# Mutational analysis of a minibinder against Cuniculiplasma RidA

The target was the enamine deaminase RidA from Cuniculiplasma.

Target sequence: MEKKSVIVEELGRAGPYSHSVIVNSMVFLSGQLGVKKDADNSFEQQFRRAASNVEKILAHSNSSMKSVVRVVVYMKKQEDFELMNKMFKEVFSVATPARTTVVCSLPNDEALVELEVTAVTE

Starting binder sequence: SLVARFFEELYEFRRLIRKHKDDPKKKEELIRKGEKKLEAMIEKATESQKEFLQDLLEDFLAFVRQ

Co-folded model of the target and the binder:
Amino acid sequence: MEKKSVIVEELGRAGPYSHSVIVNSMVFLSGQLGVKKDADNSFEQQFRRAASNVEKILAHSNSSMKSVVRVVVYMKKQEDFELMNKMFKEVFSVATPARTTVVCSLPNDEALVELEVTAVTE
Amino acid sequence: SLVARFFEELYEFRRLIRKHKDDPKKKEELIRKGEKKLEAMIEKATESQKEFLQDLLEDFLAFVRQ
């Protein structure tokens, strides 16, 4: 069994977790938020920043956005669903992954979206 | 979409640069070519996308130079 934990130093962490774990050819990413202090925290910008974090973690995990196979989208407000679809198409159309969408509370009061990504190695 | 193409270019240039990691002249040539192409794509992006794509470019450059 091959298992490797990946920590991307420049991203920081809000707890004792890896940014990704690689098991054989599967890459499991920690959930990514896009909240940024003193910045535009609209849904679109949070989605893009979360996606930027995902891309960075994938690059350090021998993977890429085109190798994403599943995304779980956690979003705070059902009313953002159409906007979420727009942003999802913008970011994830390169891979057209399987998707689950859930409306729920998030672990940060400012958070509107969190992305849970699974990919395969290159 | 422009963003999808941008992700594809990031992947392709990272792959090409890795392939030539032992050839410093070719590696630097590929980095500069990638940076120029990605910058041109950013110029065509909507204003709301530019900060996002610029951050991706900066991450790419940091990654391939180290």

All structures and binding effects described here were computed, not measured.

## The start of helix 3 and the face of helix 1

Trial 1 introduced S48E in helix 3 of the starting binder, which served as the first reference. The serine had made a backbone hydrogen bond to target R48. The mutation seemed not to matter for predicted binding and was not retained. The glutamate only grazed target Q45 and R48, forming no salt bridge, and binder Q49 lost its hydrogen bond to target E90.

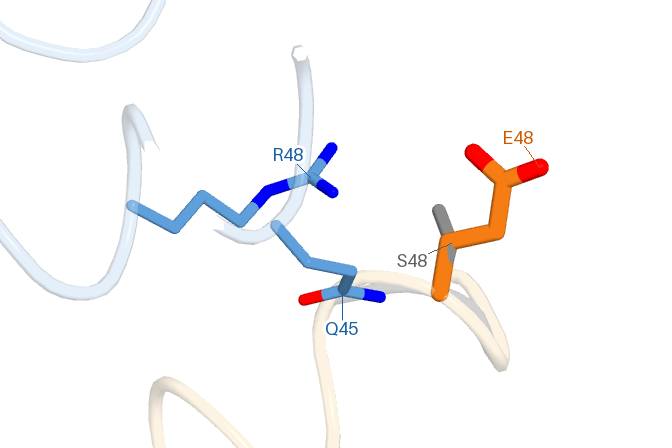
S48E beside target Q45 and R48, with the old side chain in gray, the new one in orange and target residues in blue. These views use one predicted model apiece and draw its polar contacts as dashes; only those that persist from model to model count as bonds in the text.

Trial 2 tested R14V in helix 1, where the arginine had formed a salt bridge with target E55 and packed against target A59. The predicted result was a setback. The variant could not be placed reliably on the target, plausibly because valine is short, uncharged and unable to pair with E55.

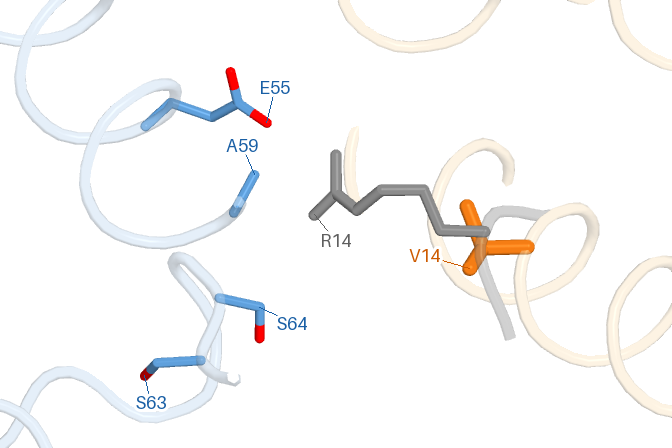
R14V with target E55, A59, S63 and S64.

Trial 3 made Y11Q, replacing a ring that had rested against target S64, K66 and E122. This was judged a loss for predicted binding. The glutamine touched target A59 and S64 and hydrogen-bonded to the backbone of target S63. Binder S1 and F7 gained packing on target E90 and A51, respectively, while binder Q49 lost its hydrogen bond to E90. These new contacts apparently did not replace the ring's broad coverage of K66 and E122.

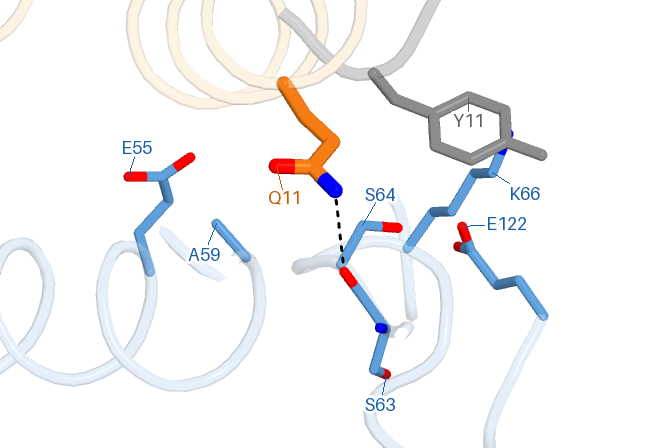
Y11Q with target E55, A59, S63, S64, K66 and E122.

Trial 4 combined S1K+V3H at the binder's N terminus. S1 had lightly touched target E90 and S93, and V3 had packed against E90. The prediction flagged a large affinity loss, and no dependable pose emerged. Larger side chains may have crowded this end of the interface, but the two effects could not be separated.

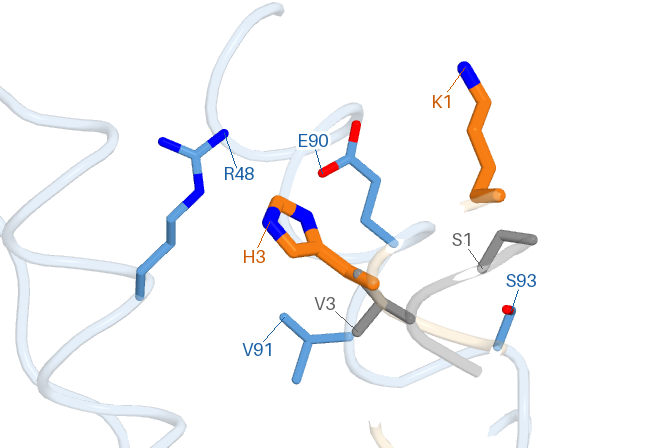
S1K+V3H with target R48, E90, V91 and S93.

## Position 52 and the N-terminal contacts

Trial 5 introduced F52M in helix 3, where the phenylalanine had packed against target R48 and S52. Predicted affinity rose, and the variant became the reference. The methionine kept the contact with R48. Binder E51 gained salt bridges with target K36 and R49, and binder D55 replaced binder D59 as the salt-bridge partner of target K56. A slimmer, more flexible side chain may have let helix 3 settle more favorably.

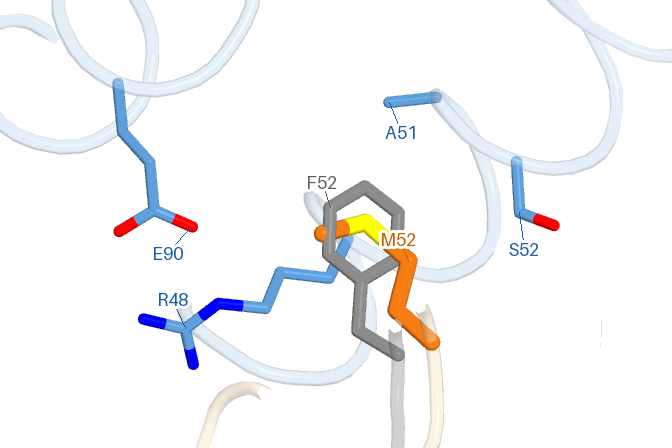
F52M with target R48, A51, S52 and E90.

Trial 6 tested L10V, shortening a helix 1 residue that had packed against target E55. Carrying it, the binder was predicted to bind worse than the reference. Valine scarcely reached E55, and its lower helix propensity may have added to the cost.

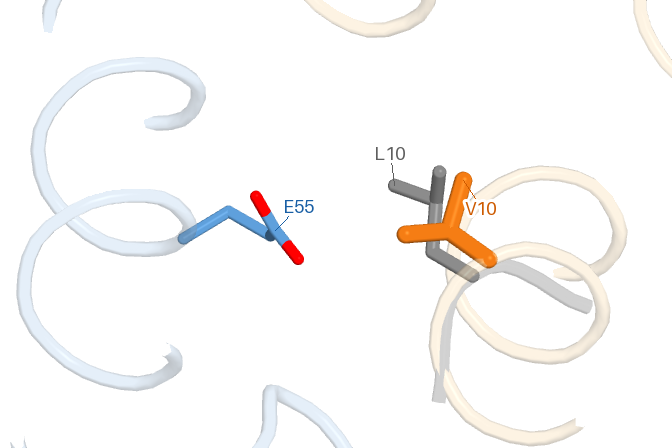
L10V with target E55.

Trial 7 combined R14N+M52Y. Binder R14 had paired with target E55 and touched target A59, while binder M52 had rested on target R48. The pair seemed to hurt predicted binding severely, leaving no credible pose. Removal of the positive charge and the return of a bulky ring at position 52 could each have contributed.

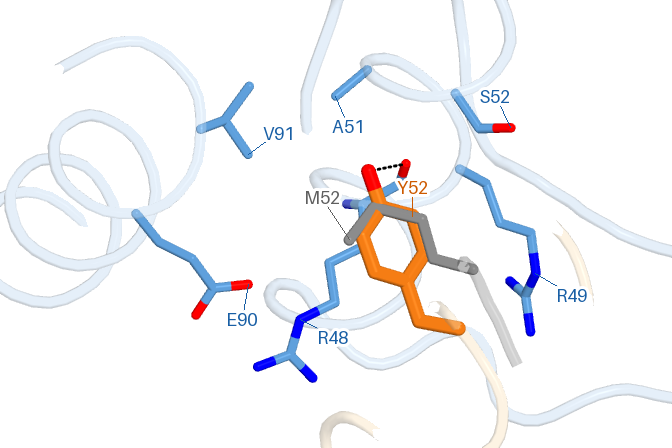
M52Y, part of R14N+M52Y, with target R48, R49, A51, S52, E90 and V91.

Trial 8 combined S1N+E51P. In the reference, binder S1 had hydrogen-bonded to the backbone of target E90, and binder E51 had formed salt bridges with target K36 and R49. The predicted result was an improvement, and both mutations were carried forward. N1 hydrogen-bonded to the backbones of target K89 and E90 and to target S93, whereas P51 had no persistent target contact. Binder A4 and Q49 gained packing on target V94 and E90, respectively. The asparagine amide offered a plausible anchor, although this trial alone could not apportion the gain.

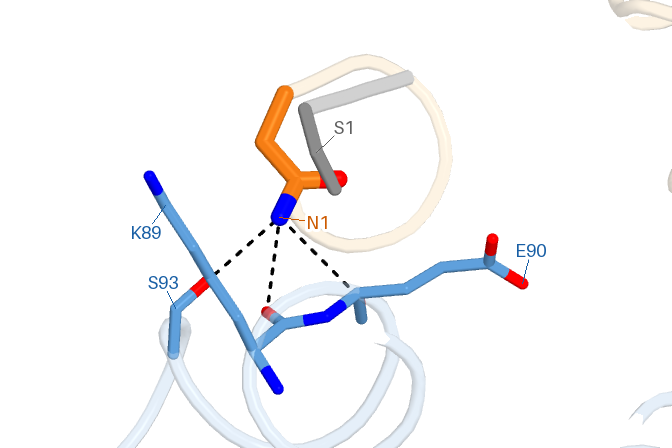
S1N, part of S1N+E51P, with target K89, E90 and S93.

## The surface around target E55 and K56

Trial 9 made L56Y in helix 3, where the leucine had packed against target S52 and E55. This was judged a large loss for predicted binding. The complex could not be modelled with confidence, suggesting that a tyrosine ring was too large to fit against the target helix.

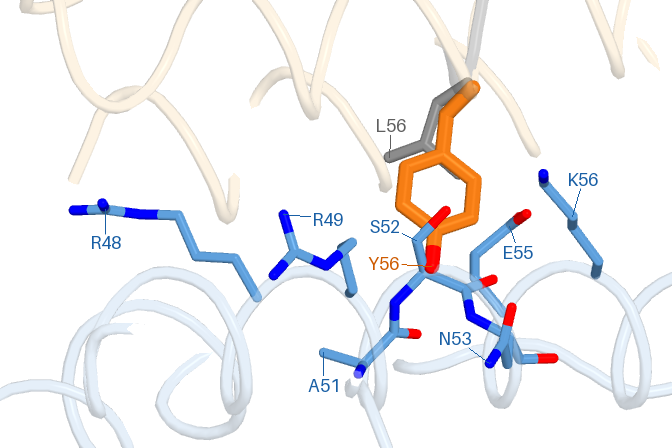
L56Y laid onto the earlier design's pose, with target R48, R49, A51, S52, N53, E55 and K56.

Trial 10 tested D59L. The binder's aspartate had packed against target K56 while lying close to the like charges of target E10 and E55. The prediction flagged an affinity loss. Leucine kept the K56 contact, but the contacts of helix 1 shifted. Binder F7 traded target E55 and V91 for V94, which binder A4 no longer touched. Binder E8 gained a salt bridge with target K66, and binder Y11 a hydrogen bond to E55. Any relief of repulsion was apparently outweighed by this rearrangement or by placing a hydrophobic group among charges.

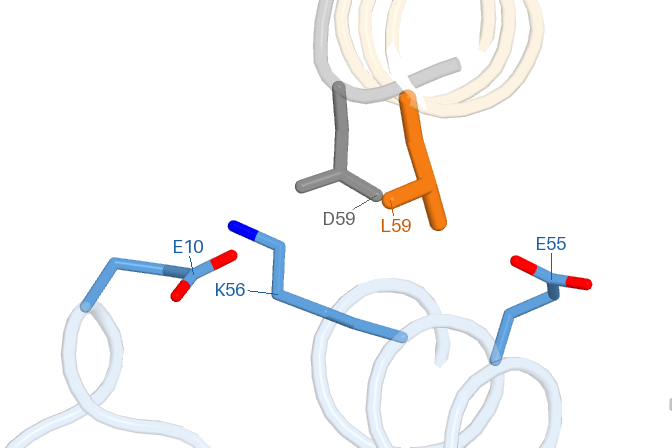
D59L with target E10, E55 and K56.

Trial 11 combined L10H+L56I. Both binder leucines had packed against target E55, and L56 also against target S52. Predicted affinity fell sharply. H10 hydrogen-bonded to E55 and I56 kept the same partners, but binder R14 lost its salt bridge to E55, as did binder E12 to target K66. Binder D59 was no longer close to E55. The histidine may have competed with R14, though an effect of the β-branched isoleucine could not be excluded.

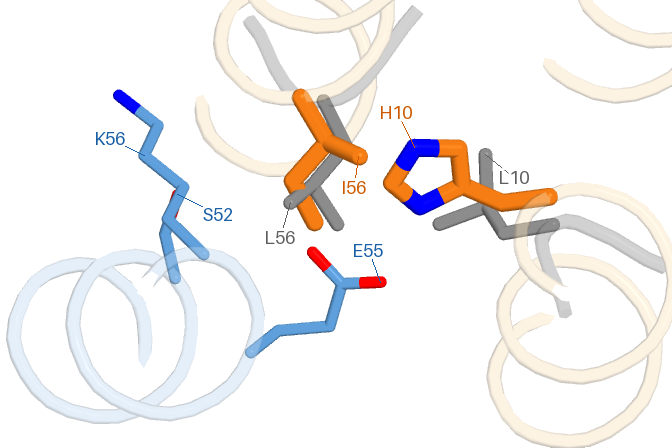
L10H+L56I with target S52, E55 and K56.

## The N terminus and the patch around target R48

Trial 12 combined N1E+E8W. Binder N1 had hydrogen-bonded to target K89, E90 and S93, and binder E8 had packed against target V94. Carrying both, the binder was predicted to bind about as well as the reference, which was kept. E1 merely packed against K89 and E90, while W8 covered target K66 and V94. Binder A4 gained a backbone hydrogen bond with E90 and packing on S93. The salt bridge from binder E12 to K66 and the hydrogen bond from binder D55 to target S52 disappeared. Gains and losses may have cancelled.

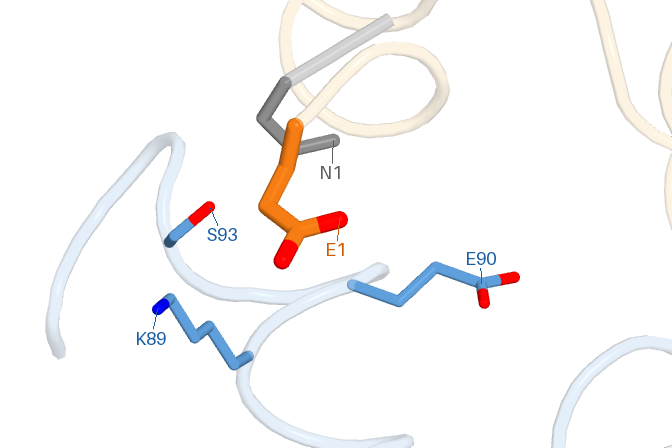
N1E, part of N1E+E8W, with target K89, E90 and S93.

Trial 13 restored two starting residues with N1S+M52F. Binder N1 had bonded to target K89, E90 and S93, and binder M52 had packed against target R48. The pair seemed to hurt predicted binding greatly. S1 kept only the backbone bond to E90, and F52 again touched target R48 and S52. Binder D59 regained its salt bridge with target K56, but binder L10, Q49 and D55 lost contacts with target E55, E90 and S52, respectively. The result was consistent with trials 5 and 8, without separating the two positions.

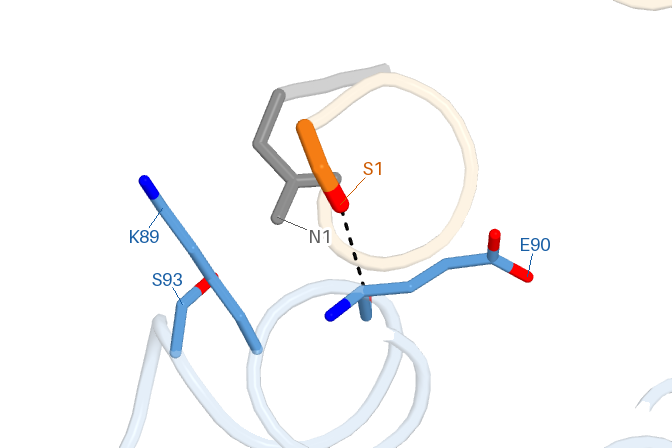
N1S, part of N1S+M52F, with target K89, E90 and S93.

Trial 14 tested the reversion P51E, at a binder position that had no lasting target contact. The predicted result was a neutral change, and proline was retained. E51 recovered its salt bridges with target K36 and R49, while binder E12 lost its own with target K66. The restored ion pairs thus brought no evident net benefit, which pointed to S1N as the main source of the gain in trial 8.

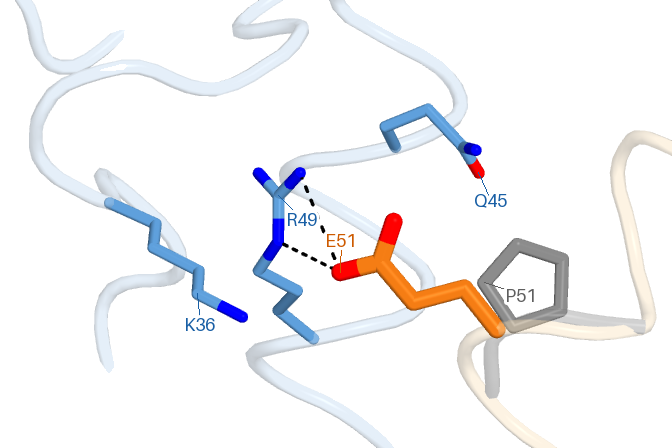
P51E with target K36, Q45 and R49.

Trial 15 made M52R, replacing the methionine that had packed against target R48. This was judged a large loss for predicted binding. No reliable pose was found, probably because the mutation set one arginine against another where a neutral side chain had fitted.

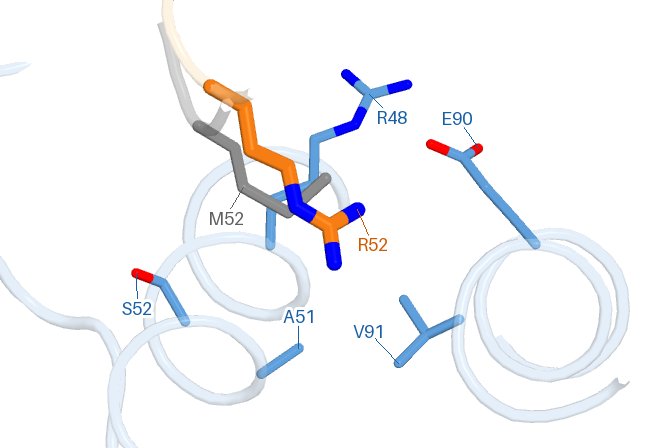
M52R with target R48, A51, S52, E90 and V91.

Trial 16 combined R14Y+M52K. Binder R14 had contacted target E55 and A59, and binder M52 had contacted target R48. The prediction flagged a large affinity loss, with no well-defined complex. The variant both removed the charge facing E55 and placed a positive charge beside R48, so either mutation could have been responsible.

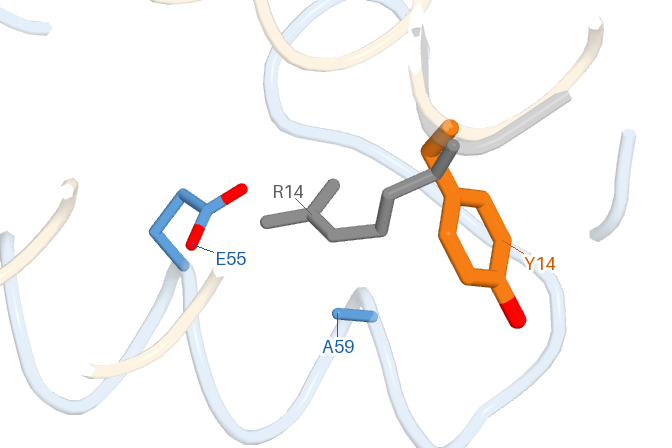
R14Y, part of R14Y+M52K, laid onto the earlier design's pose, with target E55 and A59.

## Binder positions near target E55

Trial 17 introduced D59S, replacing the aspartate that had packed against target K56 near the acidic target residues E10 and E55. Predicted affinity rose, and the variant became the reference. The serine hydrogen-bonded to E10 and still touched K56. Leucine had also removed the charge, without benefit, so serine's small size and hydroxyl group probably mattered as well.

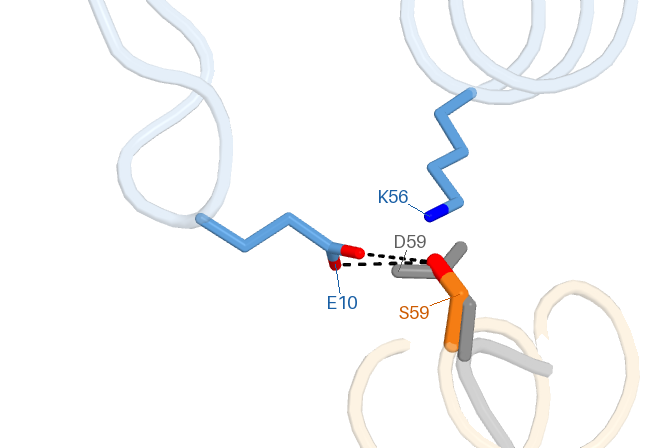
D59S with target E10 and K56.

Trial 18 tested R14E, reversing the charge of the residue that had paired with target E55 and packed against target A59. Carrying it, the binder was predicted to bind far worse than the reference. The variant had no trustworthy pose, as might be expected when a salt bridge is replaced by facing carboxylates.

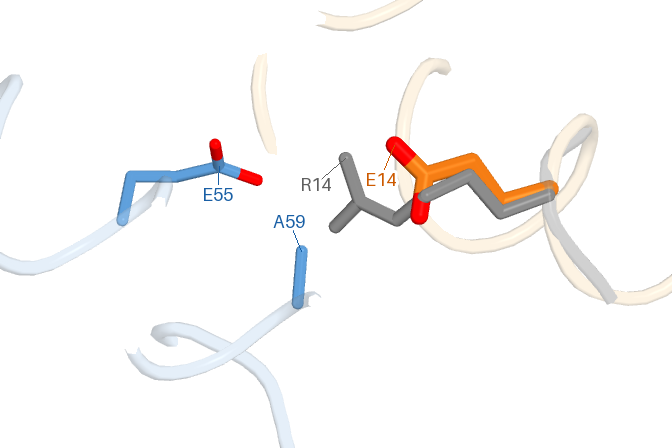
R14E laid onto the earlier design's pose, with target E55 and A59.

## The final design and the target's preferences

The best design came from trial 17 and carried S1N+E51P+F52M+D59S. Its interface was modelled with confidence, and it was predicted to bind far better than the starting binder.

Final binder sequence: NLVARFFEELYEFRRLIRKHKDDPKKKEELIRKGEKKLEAMIEKATESQKPMLQDLLESFLAFVRQ

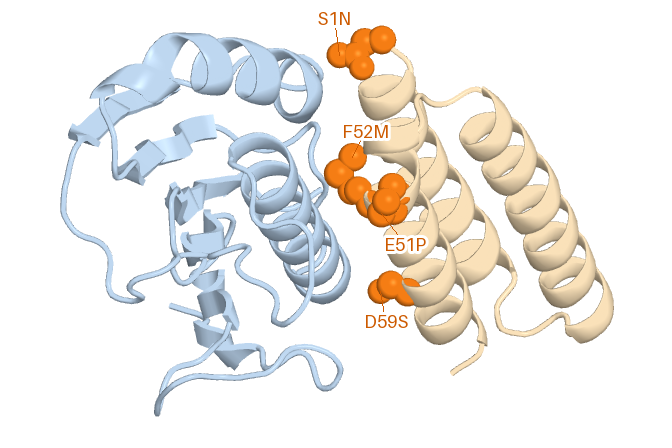
The final complex, with the target in pale blue, the binder in pale orange and side chains that differ from the start as orange spheres.

On binder helix 1, the predictions favored arginine at position 14 to pair with target E55, leucine at 10 to pack against that same residue, and tyrosine at 11 to cover target S64, K66 and E122. At the N terminus, they favored asparagine at 1, bonding to target K89, E90 and S93, although glutamate was tolerated together with W8. Binder F7 packed against target E55, M65 and V91, and binder F63 against target A59 and H60, but neither was varied.

On helix 3, the predictions favored flexible, neutral methionine at 52 against target R48, leucine at 56 against target S52, E55 and K56, and small, polar serine at 59 beside target E10. Positions 48 and 51 were indifferent to the exchanges tested. The changes to avoid were loss or reversal of the charge at 14, smaller side chains at 10 or 11, a positive charge or aromatic ring at 52, a bulky ring at 56, an acidic or large hydrophobic residue at 59, and lysine at 1 combined with histidine at 3.